# A nanobody against a TetR family regulator

The surface this nanobody covers is a patch of helices and adjoining loops on a TetR family transcriptional regulator from Nitrobacteraceae. It mixes nonpolar side chains with polar and charged ones. Every structure and every change in binding described here is a prediction, not a measurement.

Target sequence: MEELNGKMLACQILVTGLIARVANEQRDPLRFLTDFRDEIRAVVNGVRIAGIEDSERVRRIAVQTVDELFSLMKPPSSDEPAGSSS

Starting nanobody: QLQLVESGGGLVQAGGSMRLSCAASGSISDDRMGWHRQAPGKQRELVAAIKGDRTDYDDSVKGRFTISRDNTKNTVYLQMNSLKVEDTAVYYCARSVLGFGLRFYWGQGTQVTVSS

Backbone model:
């Protein structure tokens, strides 16, 4: 359990940092992040994996994870987060 | 927390000029600063950005708008010339900071209205 959580945390940090650096080099970083998130969500929703009994639940968790990771990179205009934004 | 306060907006005739200011409560010398605008019913869009000595502009304002920065005053400016009615919008100062991720900080906005 702790080993898997540690590996997942490291991957999330690495991916978030890489995406942020790519976005920072774009003409419009916010537009890039928004467009990229939408592309990834579309890919995740279209994934079909043979042999997975509850693929809809896995897909839902993946979409939620994508949304959470991208929320770390574009906080709302207000100081008060509505959910997992900071 | 760092705050961004825009000023200088108002009503102006088409063809006129206006200068917006964005005062930051802390240092902005290492940050990407920019101006975005949002017209009624439209998405917020990038107008101009500055990082170090490099500037970038949306094609619709290139040649008419100039972004600049005074790091000693922690202030970013947007000089807007040859204003058109379609420039009417709320203008927001923006700061983006690269760290763990990429975070965006916004001012409250200042209204610019261009009348014909």
């Amino acid at each position: 359990m702790e080993e898997l959580n540690g590996k997942m945390l490291a991957c999330q940090i690495l991916v978030t940092g890489l995406i942020a650096r790519v976005a920072n080099e774009q003409r419009d970083p916010l537009r890039f992040l928004t467009d990229f998130r939408d592309e990834i969500r579309a890919v995740v929703n279209g994934v079909r994996i043979a042999g997975i009994e509850d693929s809809e639940r896995v897909r839902r968790i993946a979409v939620q994870t994508v949304d959470e990771l991208f929320s770390l990179m574009k906080p709302p205009s207000s100081d008060e987060p509505a959910g997992s934004s900071s | 927390q760092l705050q961004l306060v825009e000023s200088g907006g108002g009503l102006v005739q088409a063809g006129g000029s206006m200068r917006l200011s964005c005062a930051a409560s802390g240092s902005i010398s290492d940050d990407r600063m920019g101006w975005h605008r949002q017209a009624p019913g439209k998405q917020r869009e990038l107008v101009a950005a500055i990082k170090g000595d490099r500037t970038d502009y949306d094609d619709s304002v290139k040649g008419r708008f100039t972004i600049s920065r005074d790091n000693t005053k922690n202030t970013v400016y947007l000089q807007m010339n040859s204003l058109k009615v379609e420039d009417t919008a709320v203008y927001y100062c923006a700061r983006s900071v690269l760290g763990f991720g990429l975070r965006f900080y916004w001012g409250q906005g200042t209204q610019v209205t261009v009348s014909s």

Numbering runs sequentially along each chain, with no antibody scheme. At the start, the binder's third variable loop, CDR3, lays Leu98, Phe100, Leu102 and Phe104 against the target, while binder Arg32, Leu46, Asp56 and Asp58 gather around target Arg27. Each round edits the binder and is compared with the baseline, the best design so far.

## Round 1

Serine in place of Gly101, tyrosine in place of Leu102 and tryptophan in place of Phe104 are together disfavored by the calculation. In the baseline, Leu102 rests on target Ala20, Ala23, Asn24 and Leu33, and Phe104 on target Pro29, Leu30, Leu33 and Lys74. Larger rings may fit poorly here, though the variant has no reliable bound structure to check.

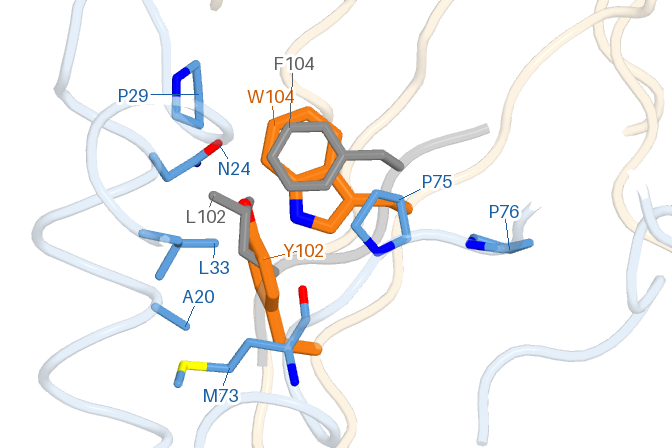
Tyrosine at 102 and tryptophan at 104 (orange) replace the old side chains (gray) near target Ala20, Pro29 and Leu33 (blue). Each close-up shows one of several predicted models, with close polar atoms joined by dashes; the text follows the consensus of the predictions, so the two can differ.

## Round 2

Threonine in place of Arg32, with serine in place of Gly99, is predicted to destabilize the complex. Arg32 hydrogen bonds to the backbone of target Arg27 and lies against Pro29, whereas Gly99 only grazes target Arg21. The new contacts are uncertain, but threonine is probably too short to reach that backbone.

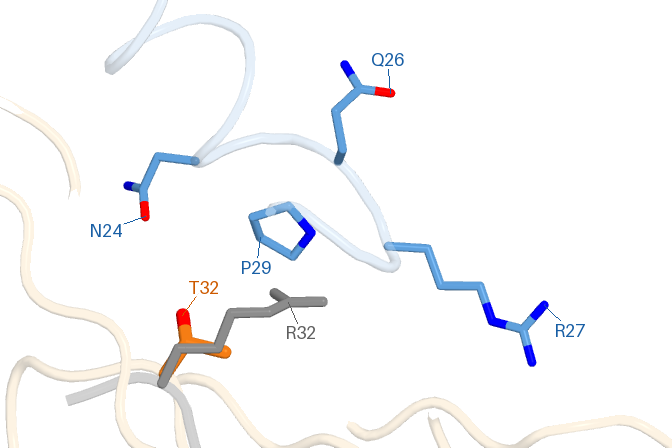
Threonine replaces Arg32 near target Asn24, Gln26, Arg27 and Pro29.

## Round 3

With lysine in place of Arg32, alanine in place of Arg103 and leucine in place of Phe104, the design is disfavored by the calculation. Its placement on the target is unresolved. Lysine keeps the charge but offers fewer hydrogen bonding options, and the smaller residues may give up Arg103's contact with target Pro75 and some of Phe104's packing.

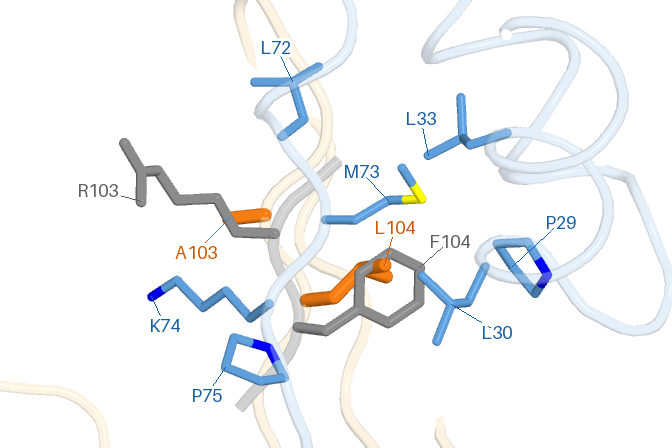
Alanine at 103 and leucine at 104 appear with target Pro29, Leu33 and Pro75.

## Round 4

Leucine in place of Tyr57 and proline in place of both Phe100 and Phe104 are predicted to destabilize the complex. Tyr57 merely brushes target Arg27, but Phe100 covers target Ile13, Thr16 and Leu72. No dependable model emerges; plausibly, losing both CDR3 rings costs nonpolar contact while the prolines constrain the loop.

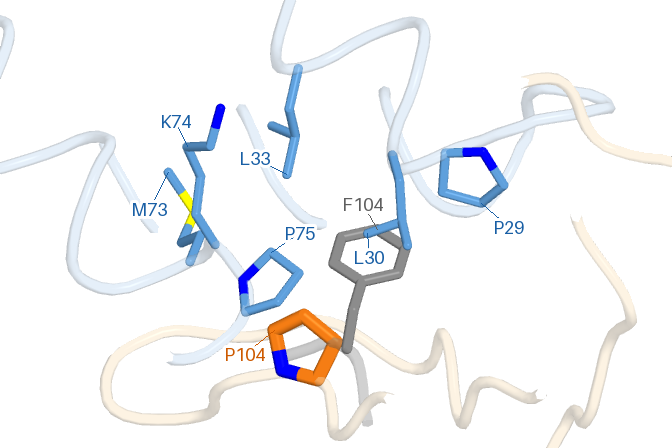
Proline replaces Phe104 near target Pro29, Leu30 and Leu33.

## Round 5

This round puts glycine in place of Ser96, arginine in place of Leu102 and tyrosine in place of Phe104, and the calculation disfavors it. Ser96 has only marginal contact with target Asn24. Although the new arrangement is unclear, a charge and a hydroxyl would both be costly to remove from water in the largely nonpolar surroundings of 102 and 104.

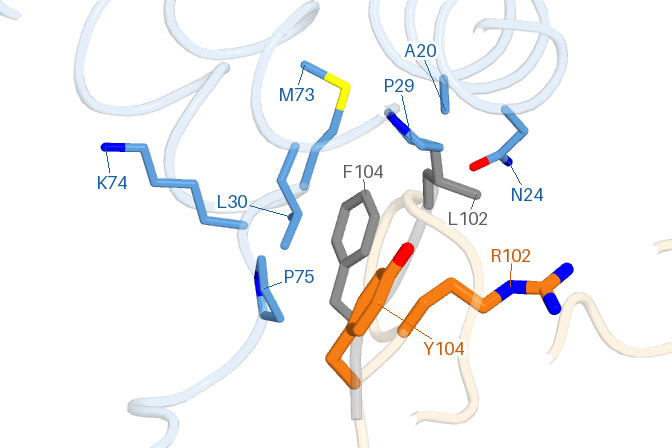
Arginine at 102 and tyrosine at 104 are shown with target Ala20, Asn24 and Leu30.

## Round 6

Lysine in place of both Ser96 and Leu102, with methionine in place of Phe104, is strongly disfavored by the calculation. The variant cannot be placed with confidence. One reading is that lysine suits the patch around target Ala20 and Leu33 poorly, while flexible methionine lacks the flat face that Phe104 offers target Pro29.

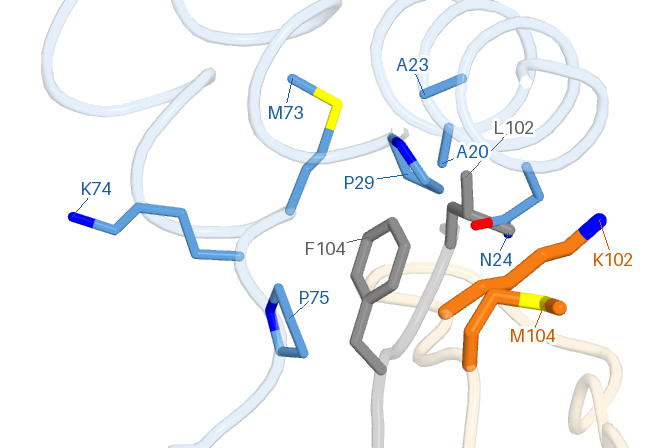
Lysine at 102 and methionine at 104 appear with target Ala20, Ala23 and Pro29.

## Round 7

Isoleucine in place of Arg32 and phenylalanine in place of Leu98 are predicted to destabilize the complex greatly. Leu98 lies on target Ala20, Arg21 and Asn24, and where the ring would sit is unresolved. Isoleucine's side chain cannot reproduce Arg32's hydrogen bond to the target backbone, but the two effects cannot be separated.

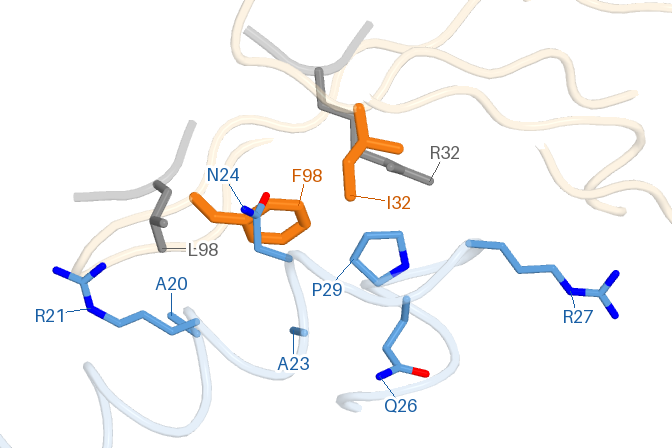
Isoleucine at 32 and phenylalanine at 98 are drawn with target Arg21, Asn24 and Arg27.

## Round 8

Threonine in place of Ser96, glutamine in place of Leu98 and tyrosine in place of Gly101 are together favored by the calculation, and all enter the baseline. Where glycine hardly reaches target Ala20 and Met73, Tyr101 packs against target Thr16, Leu72 and Met73 and hydrogen bonds to Thr16. Gln98 trades leucine's broader packing for a hydrogen bond to target Asn24, which Thr96, like serine, only skims.

Nearby, binder Phe100 exchanges contact with target Thr16 for Gly17, and its backbone bonds to Arg21. Binder Arg32 gains a bond to the backbone of target Asn24 and loses the one to Arg27. Filling the space beside glycine is an attractive explanation, though no edit is isolated.

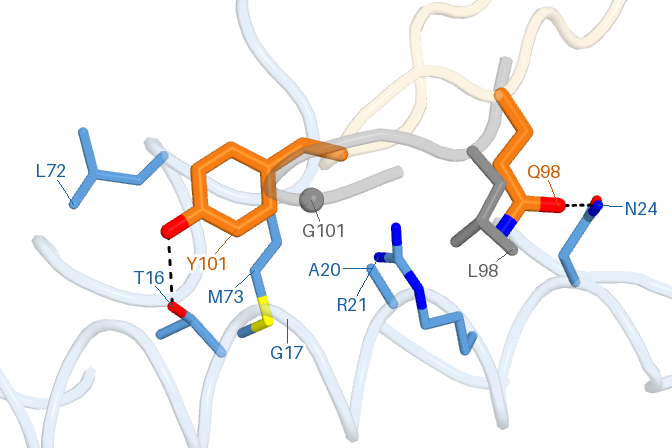
Glutamine at 98 and tyrosine at 101 appear with target Thr16, Asn24, Leu72 and Met73.

## Round 9

With tryptophan in place of Arg32 and valine in place of both Tyr101 and Leu102, the design is heavily disfavored by the calculation. Baseline Arg32 bonds to the backbone of target Asn24 and Gln26, and Leu102 pairs backbone to backbone with target Met73. Without a trustworthy new structure, we can only infer that the side chain bonds of Arg32 and Tyr101 are lost.

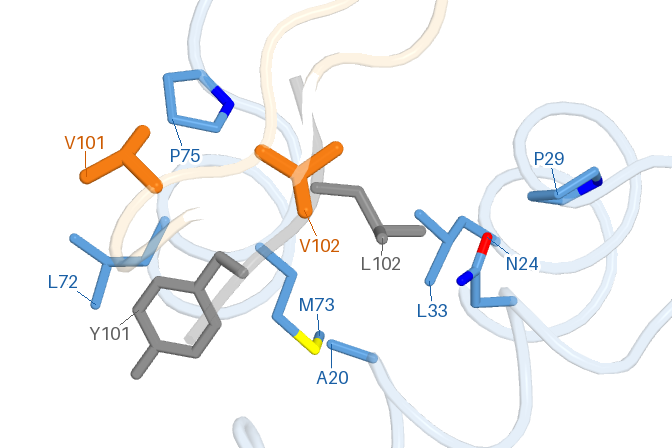
Valines at 101 and 102, laid onto the earlier design's pose, are shown with target Ala20, Leu72 and Met73.

## Round 10

Leucine in place of Ser29 and phenylalanine in place of Gln98 are predicted to stabilize the complex, and both are carried forward. Binder position 29 has no lasting target contact before or after. Phe98 gives up glutamine's hydrogen bond but spreads across target Ala20, Arg21 and Asn24. Binder Phe100 also gains packing against Arg21, and Arg32 recovers its bond to the target Arg27 backbone.

Broad coverage of this helix seems worth more than the polar bond. Phenylalanine at 98 also appears in round 7, so that loss may reflect the accompanying isoleucine or the different loop context.

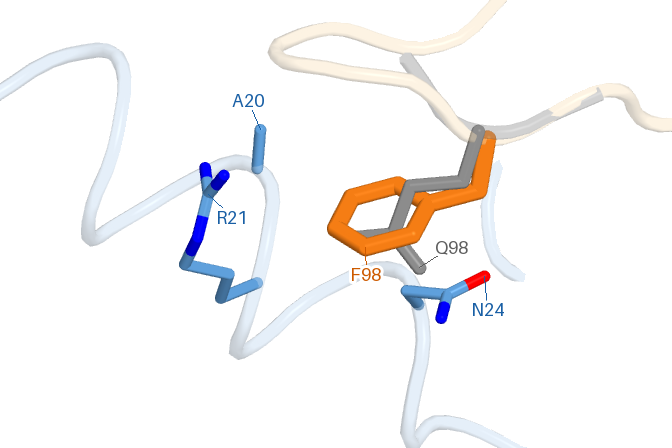
Phenylalanine replaces Gln98 beside target Ala20, Arg21 and Asn24.

## Round 11

Methionine in place of Tyr101, with phenylalanine in place of Leu102, is predicted to destabilize the complex severely. The resulting geometry is uncertain. Methionine lacks tyrosine's hydroxyl for bonding to target Thr16, and a ring at 102 might disturb the backbone pairing with target Met73.

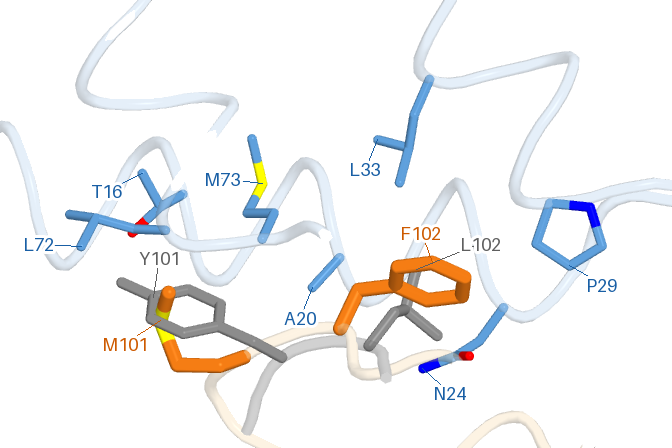
Methionine at 101 and phenylalanine at 102 appear with target Thr16, Leu33 and Met73.

## Round 12

Putting tryptophan in place of both Arg103 and Phe104 is strongly disfavored by the calculation. Baseline Arg103 leans on target Pro75, and Phe104 supplements its packing with a backbone hydrogen bond to target Ser77. Adjacent indole rings may crowd this region, though no reliable model confirms it.

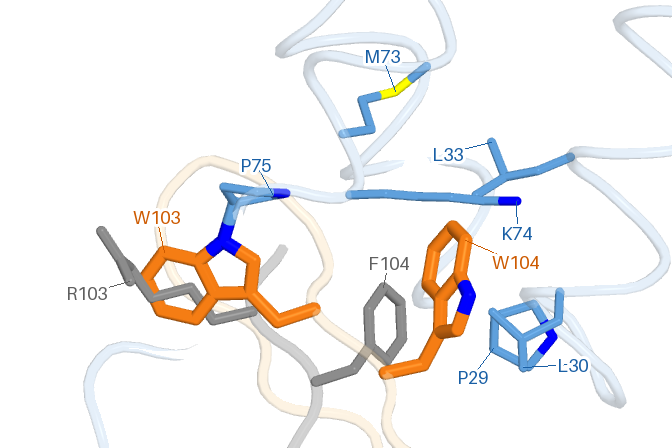
Tryptophans at 103 and 104 are drawn with target Pro29, Leu33 and Pro75.

## Round 13

Leucine in place of Asp58 and valine in place of Leu102 are predicted to destabilize the complex greatly. Position 58 loses its salt bridge to target Arg27 and finds no stable replacement. Val102 touches target Ala20 and Leu33 but lacks leucine's Asn24 contact and Met73 backbone bond. The binder shifts, and its Phe98 slides from target Ala20 and Arg21 to Ala23. Binder Lys51 gains a bond to Asn24, but Lys62 approaches the likewise positive target Arg27.

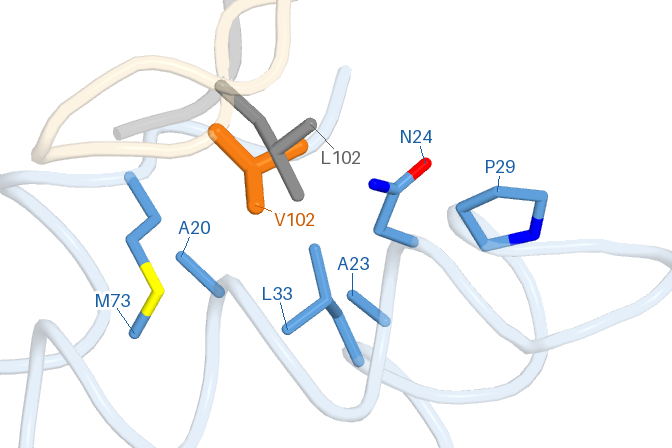
Valine replaces Leu102 near target Ala20, Asn24, Leu33 and Met73.

## Round 14

With lysine in place of Asp30 and isoleucine in place of Thr55, the design is favored by the calculation and becomes the baseline. Neither position holds a steady target contact before or after, so their own contacts do not explain the result. The effect may be indirect: binder Lys51 now bonds to target Asn24, binder Arg54 bonds to the backbone of target Glu25, and binder Tyr105 meets target Ser77.

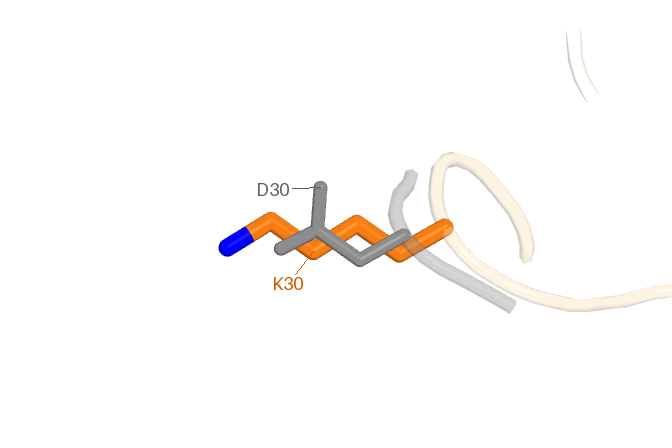
Lysine replaces Asp30, with no target residue close enough to draw.

## Round 15

Glutamine in place of Phe98, with valine in place of Phe104, is heavily disfavored by the calculation. Gln98 hydrogen bonds to target Asn24 but abandons Ala20 and Arg21, and Val104 keeps only target Leu30 among the ring's partners. The binder moves, losing Leu46's contact with target Arg27 and the bonds from Arg32 to target Gln26 and Lys51 to target Asn24. Together, the rings may hold the wider interface in register.

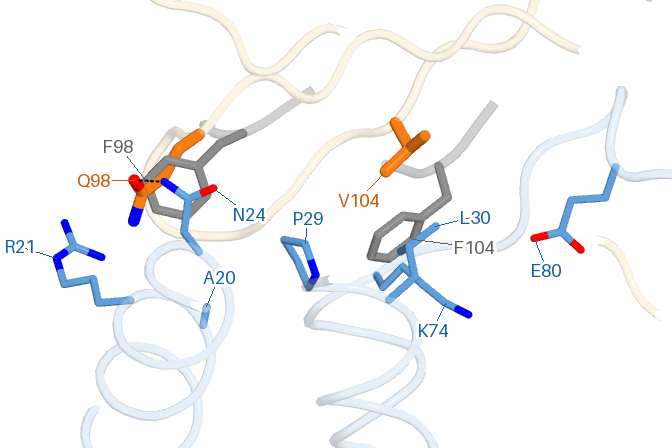
Glutamine at 98 and valine at 104 appear with target Arg21, Asn24 and Leu30.

## Round 16

Tryptophan in place of Ala49 and glutamine in place of Asp56 are predicted to destabilize the complex substantially. In the baseline, Asp56 rests against target Arg27 and Ala49 just reaches it. The new contacts are unknown, but tryptophan could crowd that arginine while glutamine removes a complementary charge.

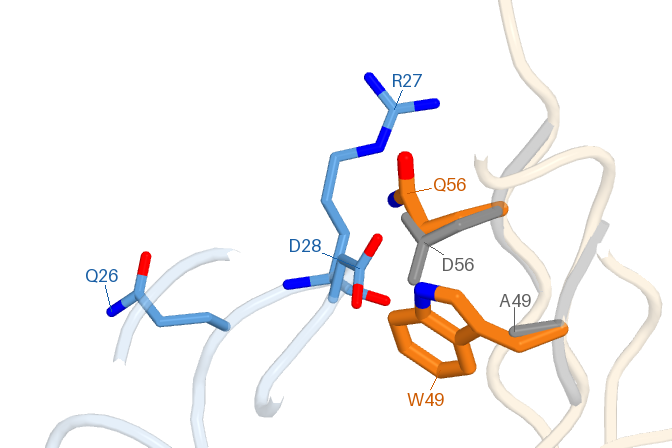
Tryptophan at 49 and glutamine at 56, laid onto the earlier design's pose, appear with target Gln26, Arg27 and Asp28.

## What the target wants from a binder

The best design is that of round 14, strongly favored by the calculation over the start and with a confidently modelled interface. It carries Leu29, Lys30, Ile55, Thr96, Phe98 and Tyr101.

Final nanobody: QLQLVESGGGLVQAGGSMRLSCAASGSILKDRMGWHRQAPGKQRELVAAIKGDRIDYDDSVKGRFTISRDNTKNTVYLQMNSLKVEDTAVYYCARTVFGFYLRFYWGQGTQVTVSS

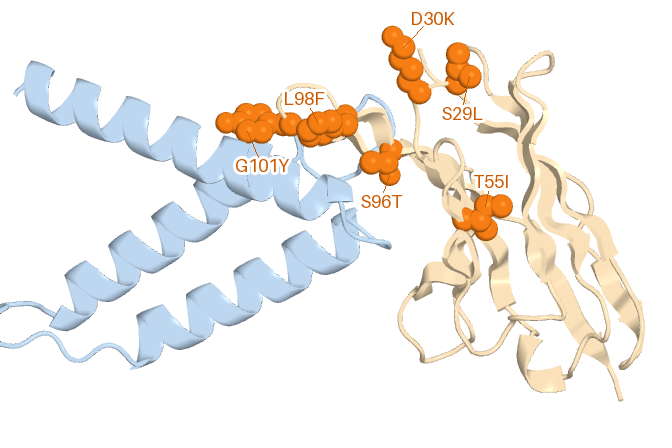
The whole final complex shows the target in pale blue, the binder in pale orange and the side chains that differ from the start as orange spheres.

The predictions favor an aromatic CDR3: Phe98 across target Ala20, Arg21 and Asn24, Phe100 on target Ile13, Gly17 and Arg21, and Tyr101 against target Leu72 and Met73 with a bond to Thr16. They favor keeping Leu102 beside target Asn24 and Phe104 among target Pro29, Leu30, Leu33 and Lys74. The target stretch from Asn24 to Arg27 appears to suit long hydrogen bond donors, supplied by binder Arg32, Lys51 and Arg54, with acidic residues near Arg27.

Because edits always come in groups, each preference is an inference. Still, every design replacing binder Arg32, Leu102 or Phe104 is disfavored. The predictions argue against positive charge or altered size at 102, smaller or larger substitutes at 104, and added bulk or lost negative charge beside target Arg27.